Antibody substitutions at the surface of a Streptomyces winged helix regulator

A tryptophan on a helix is the most distinctive residue of this site on a Streptomyces winged helix-turn-helix transcriptional regulator. Small nonpolar residues, glutamates and arginines lie nearby. The binder is an antibody Fv, and all structures and binding effects are computed, not measured.

Target: MTRSRAGDPDVCGVTAAVAVIDGKWKTALLWLLEAGPRRPGELRRELPGLSEKVLTATLREMAGDGLVEREVFDVLPLKTVYSLTPFGRELSEALAPLADWGHRRLEVLAAARRSS

Starting design: VH: EVQLVESGGGLVQPGGSLRLSCAASGFLVSGYVIHWVRQAPGKGLEWVAYIPASFNITSYADSVKGRFTISADTSKNTAYLQMNSLRAEDTAVYYCARSYFFNRARLHYWGQGTLVTVSS VL: DIQMTQSPSSLSASVGDRVTITCRASQSIDDLLAWYQQKPGKAPKLLIYSASKLQSGVPSRFSGSRSGTDFTLTISSLQPEDFATYYCQQQFSEPPTFGQGTKVEIK

Predicted complex (target, then binder):
């Protein structure tokens, strides 16, 4: 039996969690959707530099990871809305202490620079 | 210790402008969301605006949209509320508050407020 | 906009009483609701977030609950320092809106 690697997302919960937020836009999109359901155009307007192609691909990946769901309304023109799933909201809650830890690290580095 | 100190309030005539400052200490604003919330004398709380300082993605209440601009200067660790075309109904104590980047409903650090009075 | 309707607008109570304040959302907001306490001349203080989670440093006599779009703040045994105005706030959809407040007074 080959020894399991610590970084394998199939056996390491931390690695699995990092993998689902890995990417330029995923944490920003998760953050925007935390505030409620959004249409793709709303997401793009709030994230300059995010193309429709990249947004669509990124949201598809997030949906594949169970973080977001897409609802399509049968009206013309076709209306699409994205929202967090309960699983995605659980991830958002879990990210808070990690974000706080990261922010405190930045404050430590800033303090070190002031004293040098 | 985390502190938020508002300044820039005062008496101003209708149609005038005023810039409020929210100076932060004990933390870097760049990792957080800064809110402005106001309270008219004897009235309840009204959310005004927020900015996640590192993303500069702003949101405003309809009552102030087009007249107020929230901004942040991470190099000065300060957030601002530029208030233009002021009206009597803008009279209030203006609080700044901080939330974590995620869980933005959690406004657990507030300043003591600065009074803005719009009166002729 | 999502309206938050608090009831009652005011109440009188004695030290030791159980106090219940209700907040109703005009639509579903999941559990994205916070409760704040504000004393005269002071800034608001966060008590409860995510409908039922107690903020660090807040006494355990405070609790929150949700039933659909109805949210309840409960103070199990009112203390002298609990006489204040209480606000709910939703963060489900922009703009995040507050209730009108509930003033808790000494009987």
């Amino acid at each position: 039996m080959t020894r399991s690697r610590a970084g394998d997302p199939d056996v390491c919960g931390v690695t699995a969690a990092v993998a689902v937020i890995d990417g330029k836009w995923k944490t920003a999109l998760l953050w925007l959707l935390e505030a409620g359901p959004r249409r793709p155009g709303e997401l793009r307007r709030e994230l300059p530099g995010l193309s429709e192609k990249v947004l669509t691909a990124t949201l598809r990946e997030m949906a594949g990871d169970g973080l977001v769901e897409r609802e399509v309304f049968d009206v013309l023109p076709l209306k699409t809305v994205y929202s967090l799933t309960p699983f995605g909201r659980e991830l958002s809650e879990a990210l808070a202490p990690l974000a706080d830890w990261g922010h405190r690290r930045l404050e430590v580095l800033a303090a070190a620079r002031r004293s040098s | 210790e985390v502190q938020l100190v508002e300044s820039g309030g005062g008496l101003v005539q209708p149609g005038g402008s005023l810039r409020l400052s929210c100076a932060a200490s004990g933390f870097l604003v760049s990792g957080y969301v800064i809110h402005w919330v106001r309270q008219a004398p004897g009235k309840g709380l009204e959310w005004v605006a927020y900015i996640p300082a590192s993303f500069n993605i702003t949101s405003y209440a309809d009552s102030v949209k087009g007249r107020f601009t929230i901004s942040a200067d991470t190099s000065k660790n300060t957030a601002y509320l530029q208030m233009n075309s002021l009206r009597a109904e803008d009279t209030a104590v203006y609080y700044c508050a901080r939330s974590y980047f995620f869980n933005r409903a959690r406004l657990h650090y507030w300043g003591q407020g600065t009074l803005v009075t719009v009166s002729s | 906009d999502i309206q938050m309707t608090q009831s009652p607008s005011s109440l009188s109570a004695s030290v030791g009483d159980r106090v219940t304040i209700t907040c109703r959302a005009s639509q579903s907001i999941d559990d994205l609701l916070a409760w704040y306490q504000q004393k005269p001349g002071k800034a608001p203080k966060l008590l409860i977030y995510s409908a039922s989670k107690l903020q660090s440093g807040v006494p355990s006599r405070f609790s929150g609950s949700r039933s659909g779009t109805d949210f309840t703040l409960t103070i199990s045994s009112l203390q002298p320092e609990d006489f204040a105005t209480y606000y709910c706030q939703q963060q489900f959809s922009e703009p995040p809106t507050f209730g009108q407040g509930t003033k808790v007074e000494i009987k």

Numbering is sequential along each chain. Antibody residues are marked heavy or light, and unmarked residues belong to the target. Each step modifies the working design, the best so far, and is compared with it.

Step 1 combines heavy R104K, heavy A105L and light E94T. In CDR-H3, the arginine contacts W31 and A35 and pairs with E34, while the alanine has no steady partner. The CDR-L3 glutamate pairs with R38. Predicted affinity is higher, and all three substitutions enter the working design. Lysine keeps the salt bridge and adds a backbone hydrogen bond to E34, leucine grazes A35, and threonine hydrogen-bonds to R38 and the A35 backbone. The added backbone bonds may explain the gain.

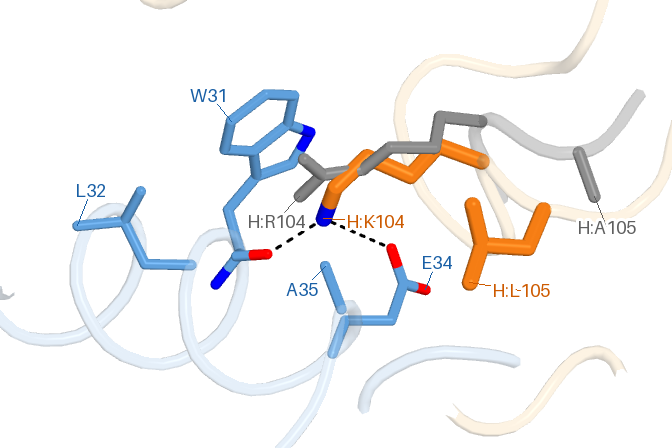
Heavy R104K and A105L near W31, E34 and A35, with old side chains gray, new ones orange and target residues blue. Each close-up shows one of several predicted models, with close polar atoms joined by dashes; the discussion ignores those that don't recur across predictions.

Step 2 introduces heavy R106D, replacing a salt bridge partner of E93, and light S93A, where serine brushes A35, G36 and P37. Predicted binding is much weaker, and no reliable complex emerges. Aspartate facing E93 probably turns attraction into repulsion.

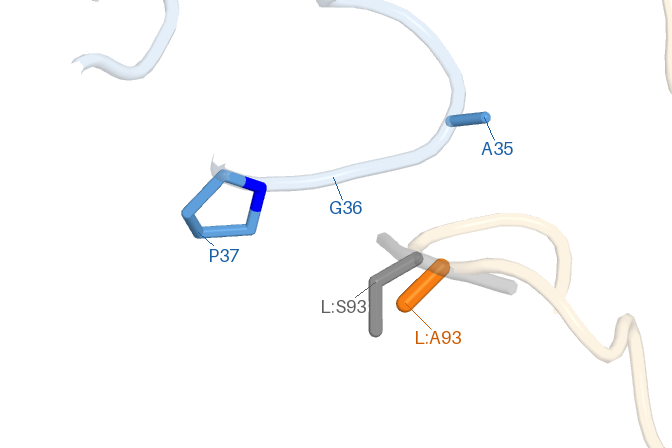
Light S93A beside A35, G36 and P37.

Step 3 tests heavy L28H, light S93I and light T94S. The CDR-H1 leucine rests against E107, and the light residues lie along the stretch from A35 to R38. The calculation disfavors the set. Isoleucine gains contact with G36, but histidine finds no steady partner and the new serine lacks the R38 hydrogen bond, losses that may outweigh that gain.

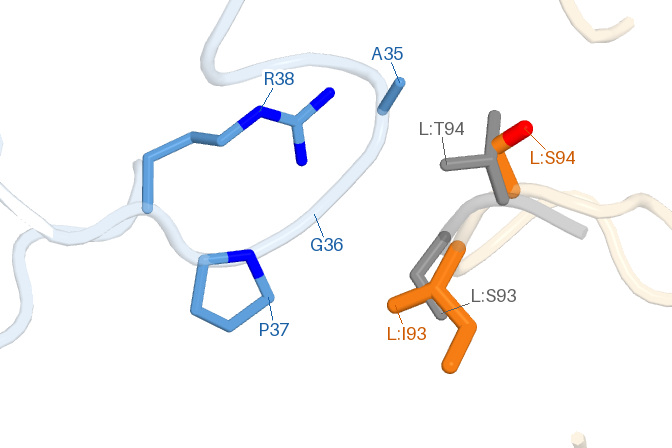
Light S93I and T94S near A35, G36, P37 and R38.

Step 4 makes heavy L28A, F102D and R106D with light D30I. Heavy L28 meets E107, heavy R106 pairs with E93, and light D30 has no steady contact. Heavy F102 sits among L30, W31, S92, L95, A96 and A99. Predicted affinity is far lower, with no dependable placement of the antibody. Burying a charge in this mostly nonpolar pocket is likely costly, although heavy R106D is also suspect.

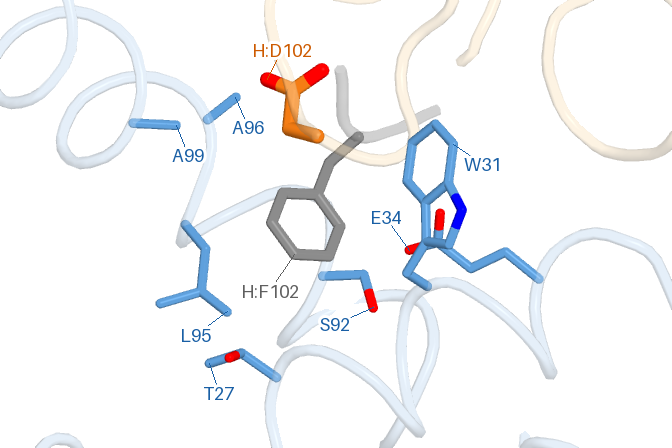
Heavy F102D among W31, S92, L95, A96 and A99.

Step 5 comprises heavy N56S, F101G, K104R and L105Q. The asparagine has no steady partner, the phenylalanine and lysine both engage W31, and the leucine skims A35. Together they are expected to hurt greatly, and the binding mode is uncertain. Removing a ring from beside W31 is a plausible cause, whereas arginine is already accommodated in the starting design.

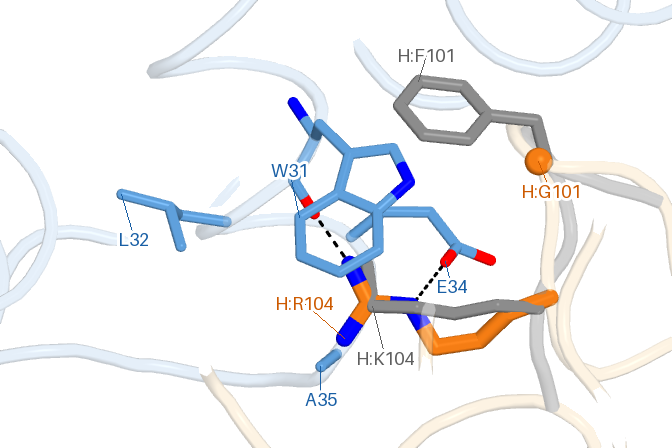
Heavy K104R and F101G near W31, L32, E34 and A35.

Step 6 pairs heavy L28N with heavy Y50N, replacing residues that lie against E107 and W31, respectively. Predicted binding is reduced. Heavy N28 contacts H103 instead, heavy N50 does not reach the target, and light T94 loses its bond to R38. Less aromatic cover for W31 may contribute.

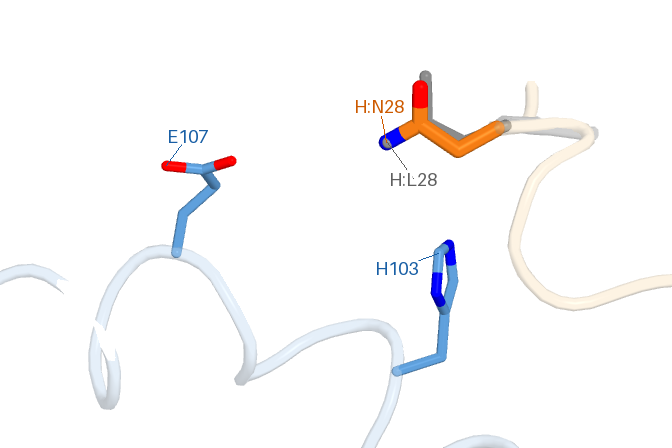
Heavy L28N near H103 and E107.

Step 7 applies heavy L28F, G31P, Y50D and K104N. The original residues touch E107, H103 (faintly), W31, and both W31 and E34, respectively. The combination is strongly disfavored by the calculation and yields no trustworthy geometry. Asparagine cannot form the E34 salt bridge, and aspartate is a poor substitute for a ring against W31, so either could be responsible.

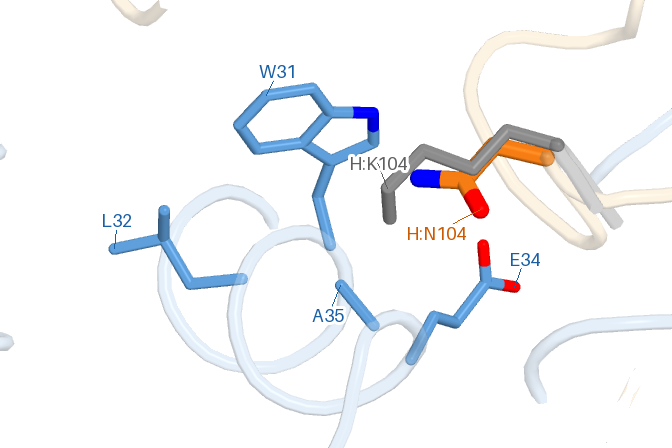
Heavy K104N near W31, E34 and A35.

Step 8 joins heavy F101G and L105Q with light T94E, at positions facing W31, A35 and, for the threonine, A35 and R38. Predicted binding is much weaker. Glutamate restores the R38 salt bridge, and glutamine remains at the margin. Glycine keeps the backbone hydrogen bond to W31 but offers no side chain to cover it, which again suggests that the ring matters.

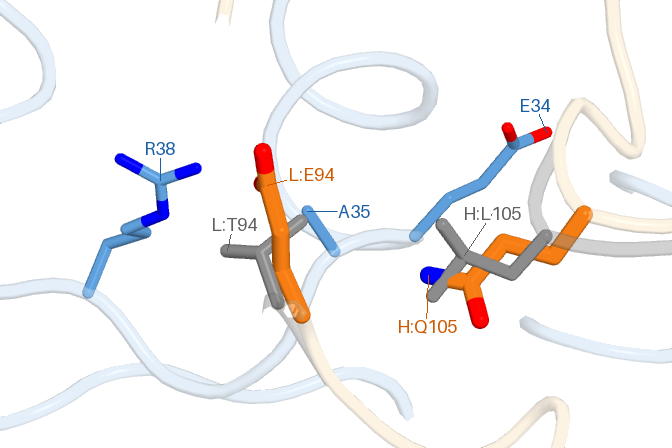
Light T94E and heavy L105Q near E34, A35 and R38.

Step 9 brings together heavy G31E and F102S with light F92Y and T94K. Heavy G31 grazes H103, heavy F102 fills the pocket, light F92 contacts P37 and R89, and light T94 bonds to A35 and R38. Predicted affinity is far lower, and the modelled arrangement is unreliable. Serine would leave the pocket largely empty, and lysine may repel R38.

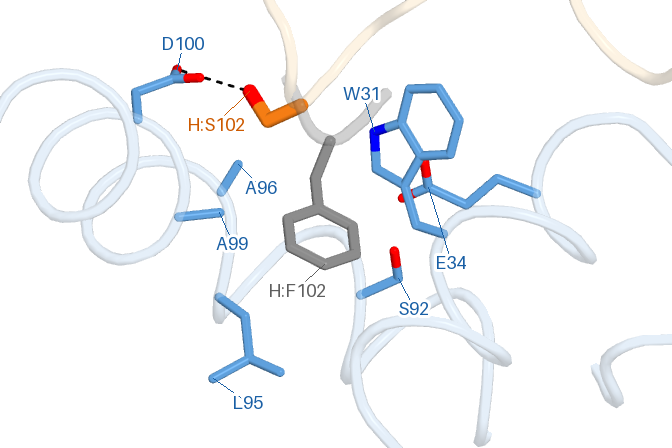
Heavy F102S among W31, S92, L95, A96 and A99.

Step 10 tests heavy Y32F and N103D with light Y49G and T94I. Heavy Y32 lightly meets D100, heavy N103 hydrogen-bonds to E34 and E93, light T94 bonds to A35 and R38, and framework light Y49 has no steady contact. Predicted binding is sharply reduced. Aspartate places a negative charge close to E34, heavy R106 loses its E93 salt bridge, and isoleucine cannot hydrogen-bond to R38. Repulsion at the acidic patch is a likely contributor.

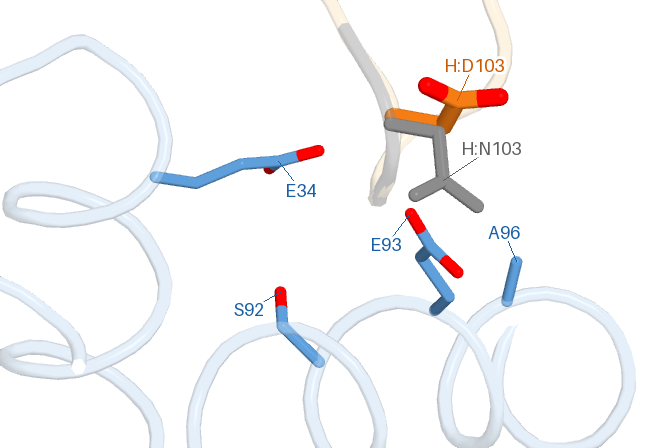
Heavy N103D near E34, S92, E93 and A96.

Step 11 combines heavy I57Y, where isoleucine lies against W31 and L32, with light S93P, at the edge of the G36 loop. The calculation strongly disfavors the pair. Tyrosine keeps its neighbors and adds E46, proline touches the loop as faintly as serine, and light T94 loses its R38 bond. These contacts do not account for so large a drop.

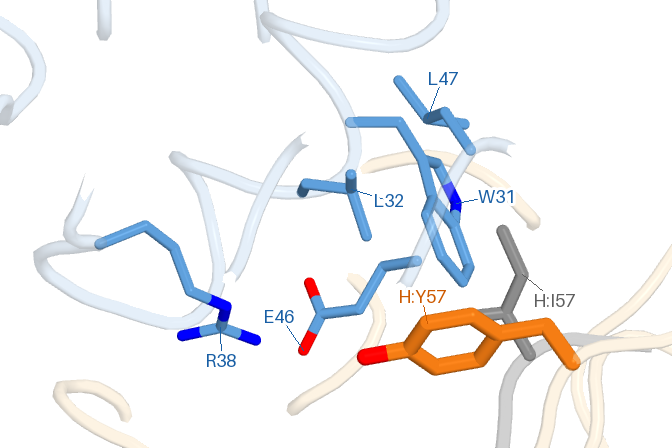
Heavy I57Y near W31, L32 and E46.

Step 12 makes heavy S30E, Y32L, N103A and L105F. The serine hydrogen-bonds to H103 and the asparagine to E34 and E93, while the tyrosine and leucine brush D100 and A35. Predicted affinity is much lower. The new residues all touch the target, but alanine gives up E93, heavy F102 loses A99, and light T94 loses its R38 bond. Small disturbances may be adding up.

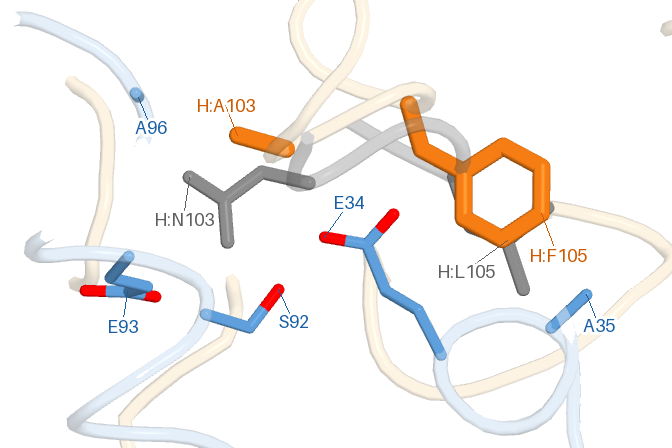
Heavy N103A and L105F near E34, A35 and E93.

Step 13 pairs heavy N103T, at the position contacting E34 and E93, with light F92Y, whose ring meets P37 and R89. Predicted binding is improved, and both substitutions are carried forward. Threonine keeps the backbone bond to E34 and rests against E93 without hydrogen-bonding to it. Tyrosine retains P37 but not R89, and heavy G31 regains a backbone bond to H103. The contacts give no clear reason for the gain.

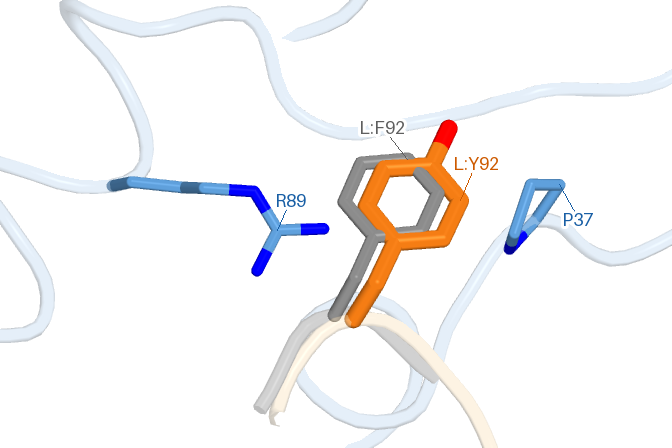
Light F92Y beside P37 and R89.

Step 14 introduces heavy Y50F and T103N with light Y92W and S93T. Heavy Y50 now only skims W31 and A35, heavy T103 meets E34 and E93, and the light residues face the P37 loop. Predicted binding is weaker. Both new rings keep a contact, asparagine recovers its E93 hydrogen bond, and threonine bonds to the A35 backbone, while heavy K104 loses contact with A35. Extra hydrogen bonds evidently do not ensure a gain.

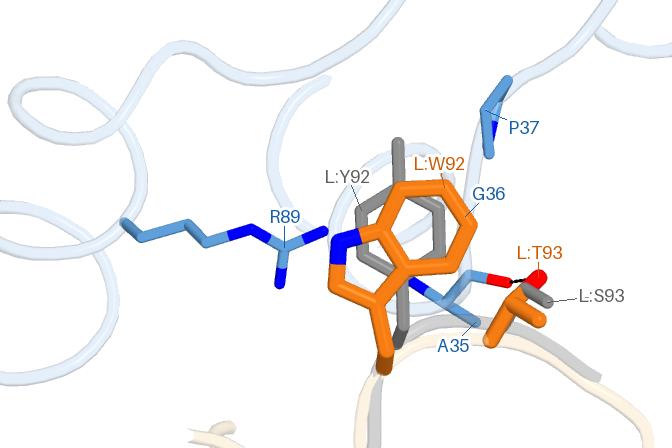
Light Y92W and S93T near A35, G36, P37 and R89.

Step 15 comprises heavy G31N, light Y92K and light S93D. The glycine backbone bonds to H103, the tyrosine covers P37, and the serine grazes the same loop. The set is expected to hurt considerably. Asparagine touches H103 without that bond, lysine trades P37 contact for a backbone bond to G36, and aspartate stays peripheral. Contacts with E107 and R38 also lapse. Losing the ring over P37 may be part of the cost.

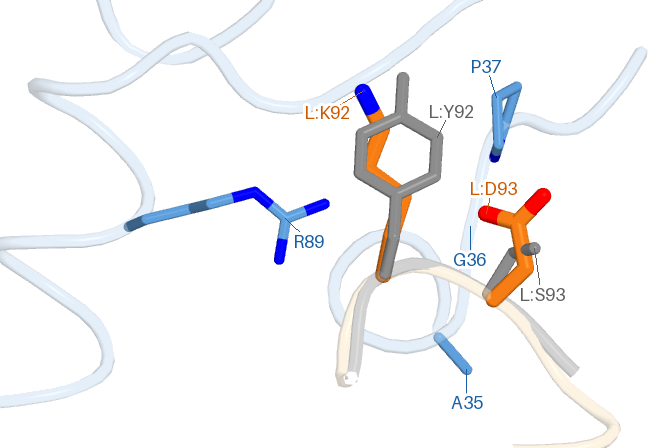
Light Y92K and S93D near A35, G36, P37 and R89.

Step 16 applies heavy L28S, P52S and F55Y with light L32N. Heavy L28 contacts E107, heavy P52 contacts W31, light L32 contacts R89, and heavy F55 has no steady partner. Predicted affinity is higher, and all four are retained. Heavy S28 shifts to H103, while heavy S52 and light N32 keep their partners. In CDR-H2, heavy Y55 reaches A28 and W31, and heavy V33 also joins W31. Fuller enclosure of the tryptophan is a plausible explanation, though no substitution is isolated.

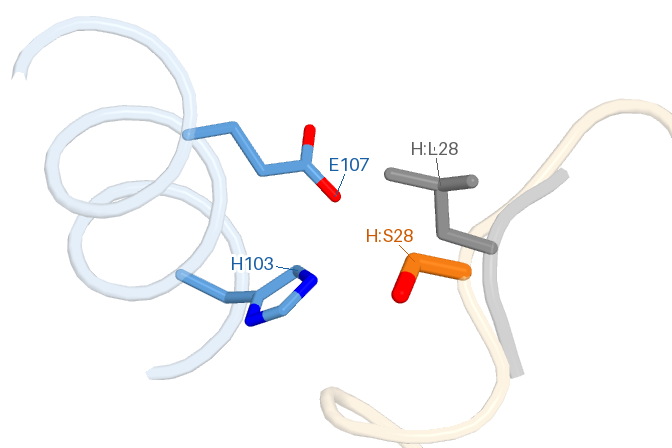
Heavy L28S near H103 and E107.

The best design carries the substitutions of steps 1, 13 and 16. Its interface is modelled with confidence, and its predicted binding is much stronger than that of the starting design.

Final design: VH: EVQLVESGGGLVQPGGSLRLSCAASGFSVSGYVIHWVRQAPGKGLEWVAYISASYNITSYADSVKGRFTISADTSKNTAYLQMNSLRAEDTAVYYCARSYFFTKLRLHYWGQGTLVTVSS VL: DIQMTQSPSSLSASVGDRVTITCRASQSIDDNLAWYQQKPGKAPKLLIYSASKLQSGVPSRFSGSRSGTDFTLTISSLQPEDFATYYCQQQYSTPPTFGQGTKVEIK

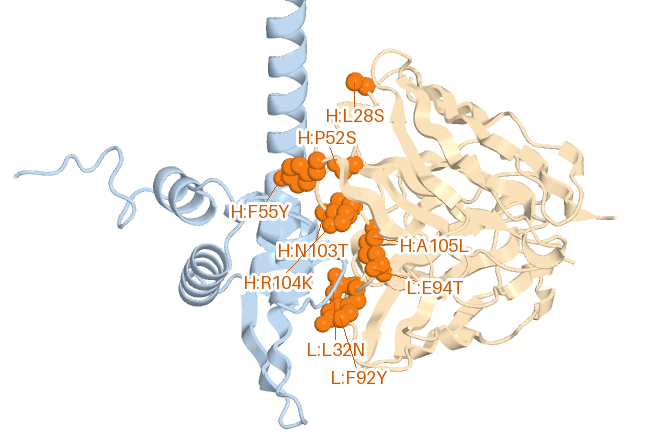
The whole final complex, with the target pale blue, the binder pale orange and side chains that differ from the start as orange spheres.

Because substitutions come in groups, preferences at single positions are inferences. The predictions favor surrounding W31 with aromatic and nonpolar side chains, notably heavy Y50, Y55, I57 and F101, and filling the pocket beside L95 and A96 with heavy F102. The acidic residues E34 and E93 suit positive partners at heavy 104 and 106, with neutral threonine at heavy 103. The loop around P37 suits tyrosine at light 92 and a threonine at light 94 that bonds to A35 and R38, whereas contact with E107 appears dispensable. The calculations disfavor designs that strip rings from W31 or P37, put small polar or charged residues in the pocket, or bring aspartate near E34 or E93.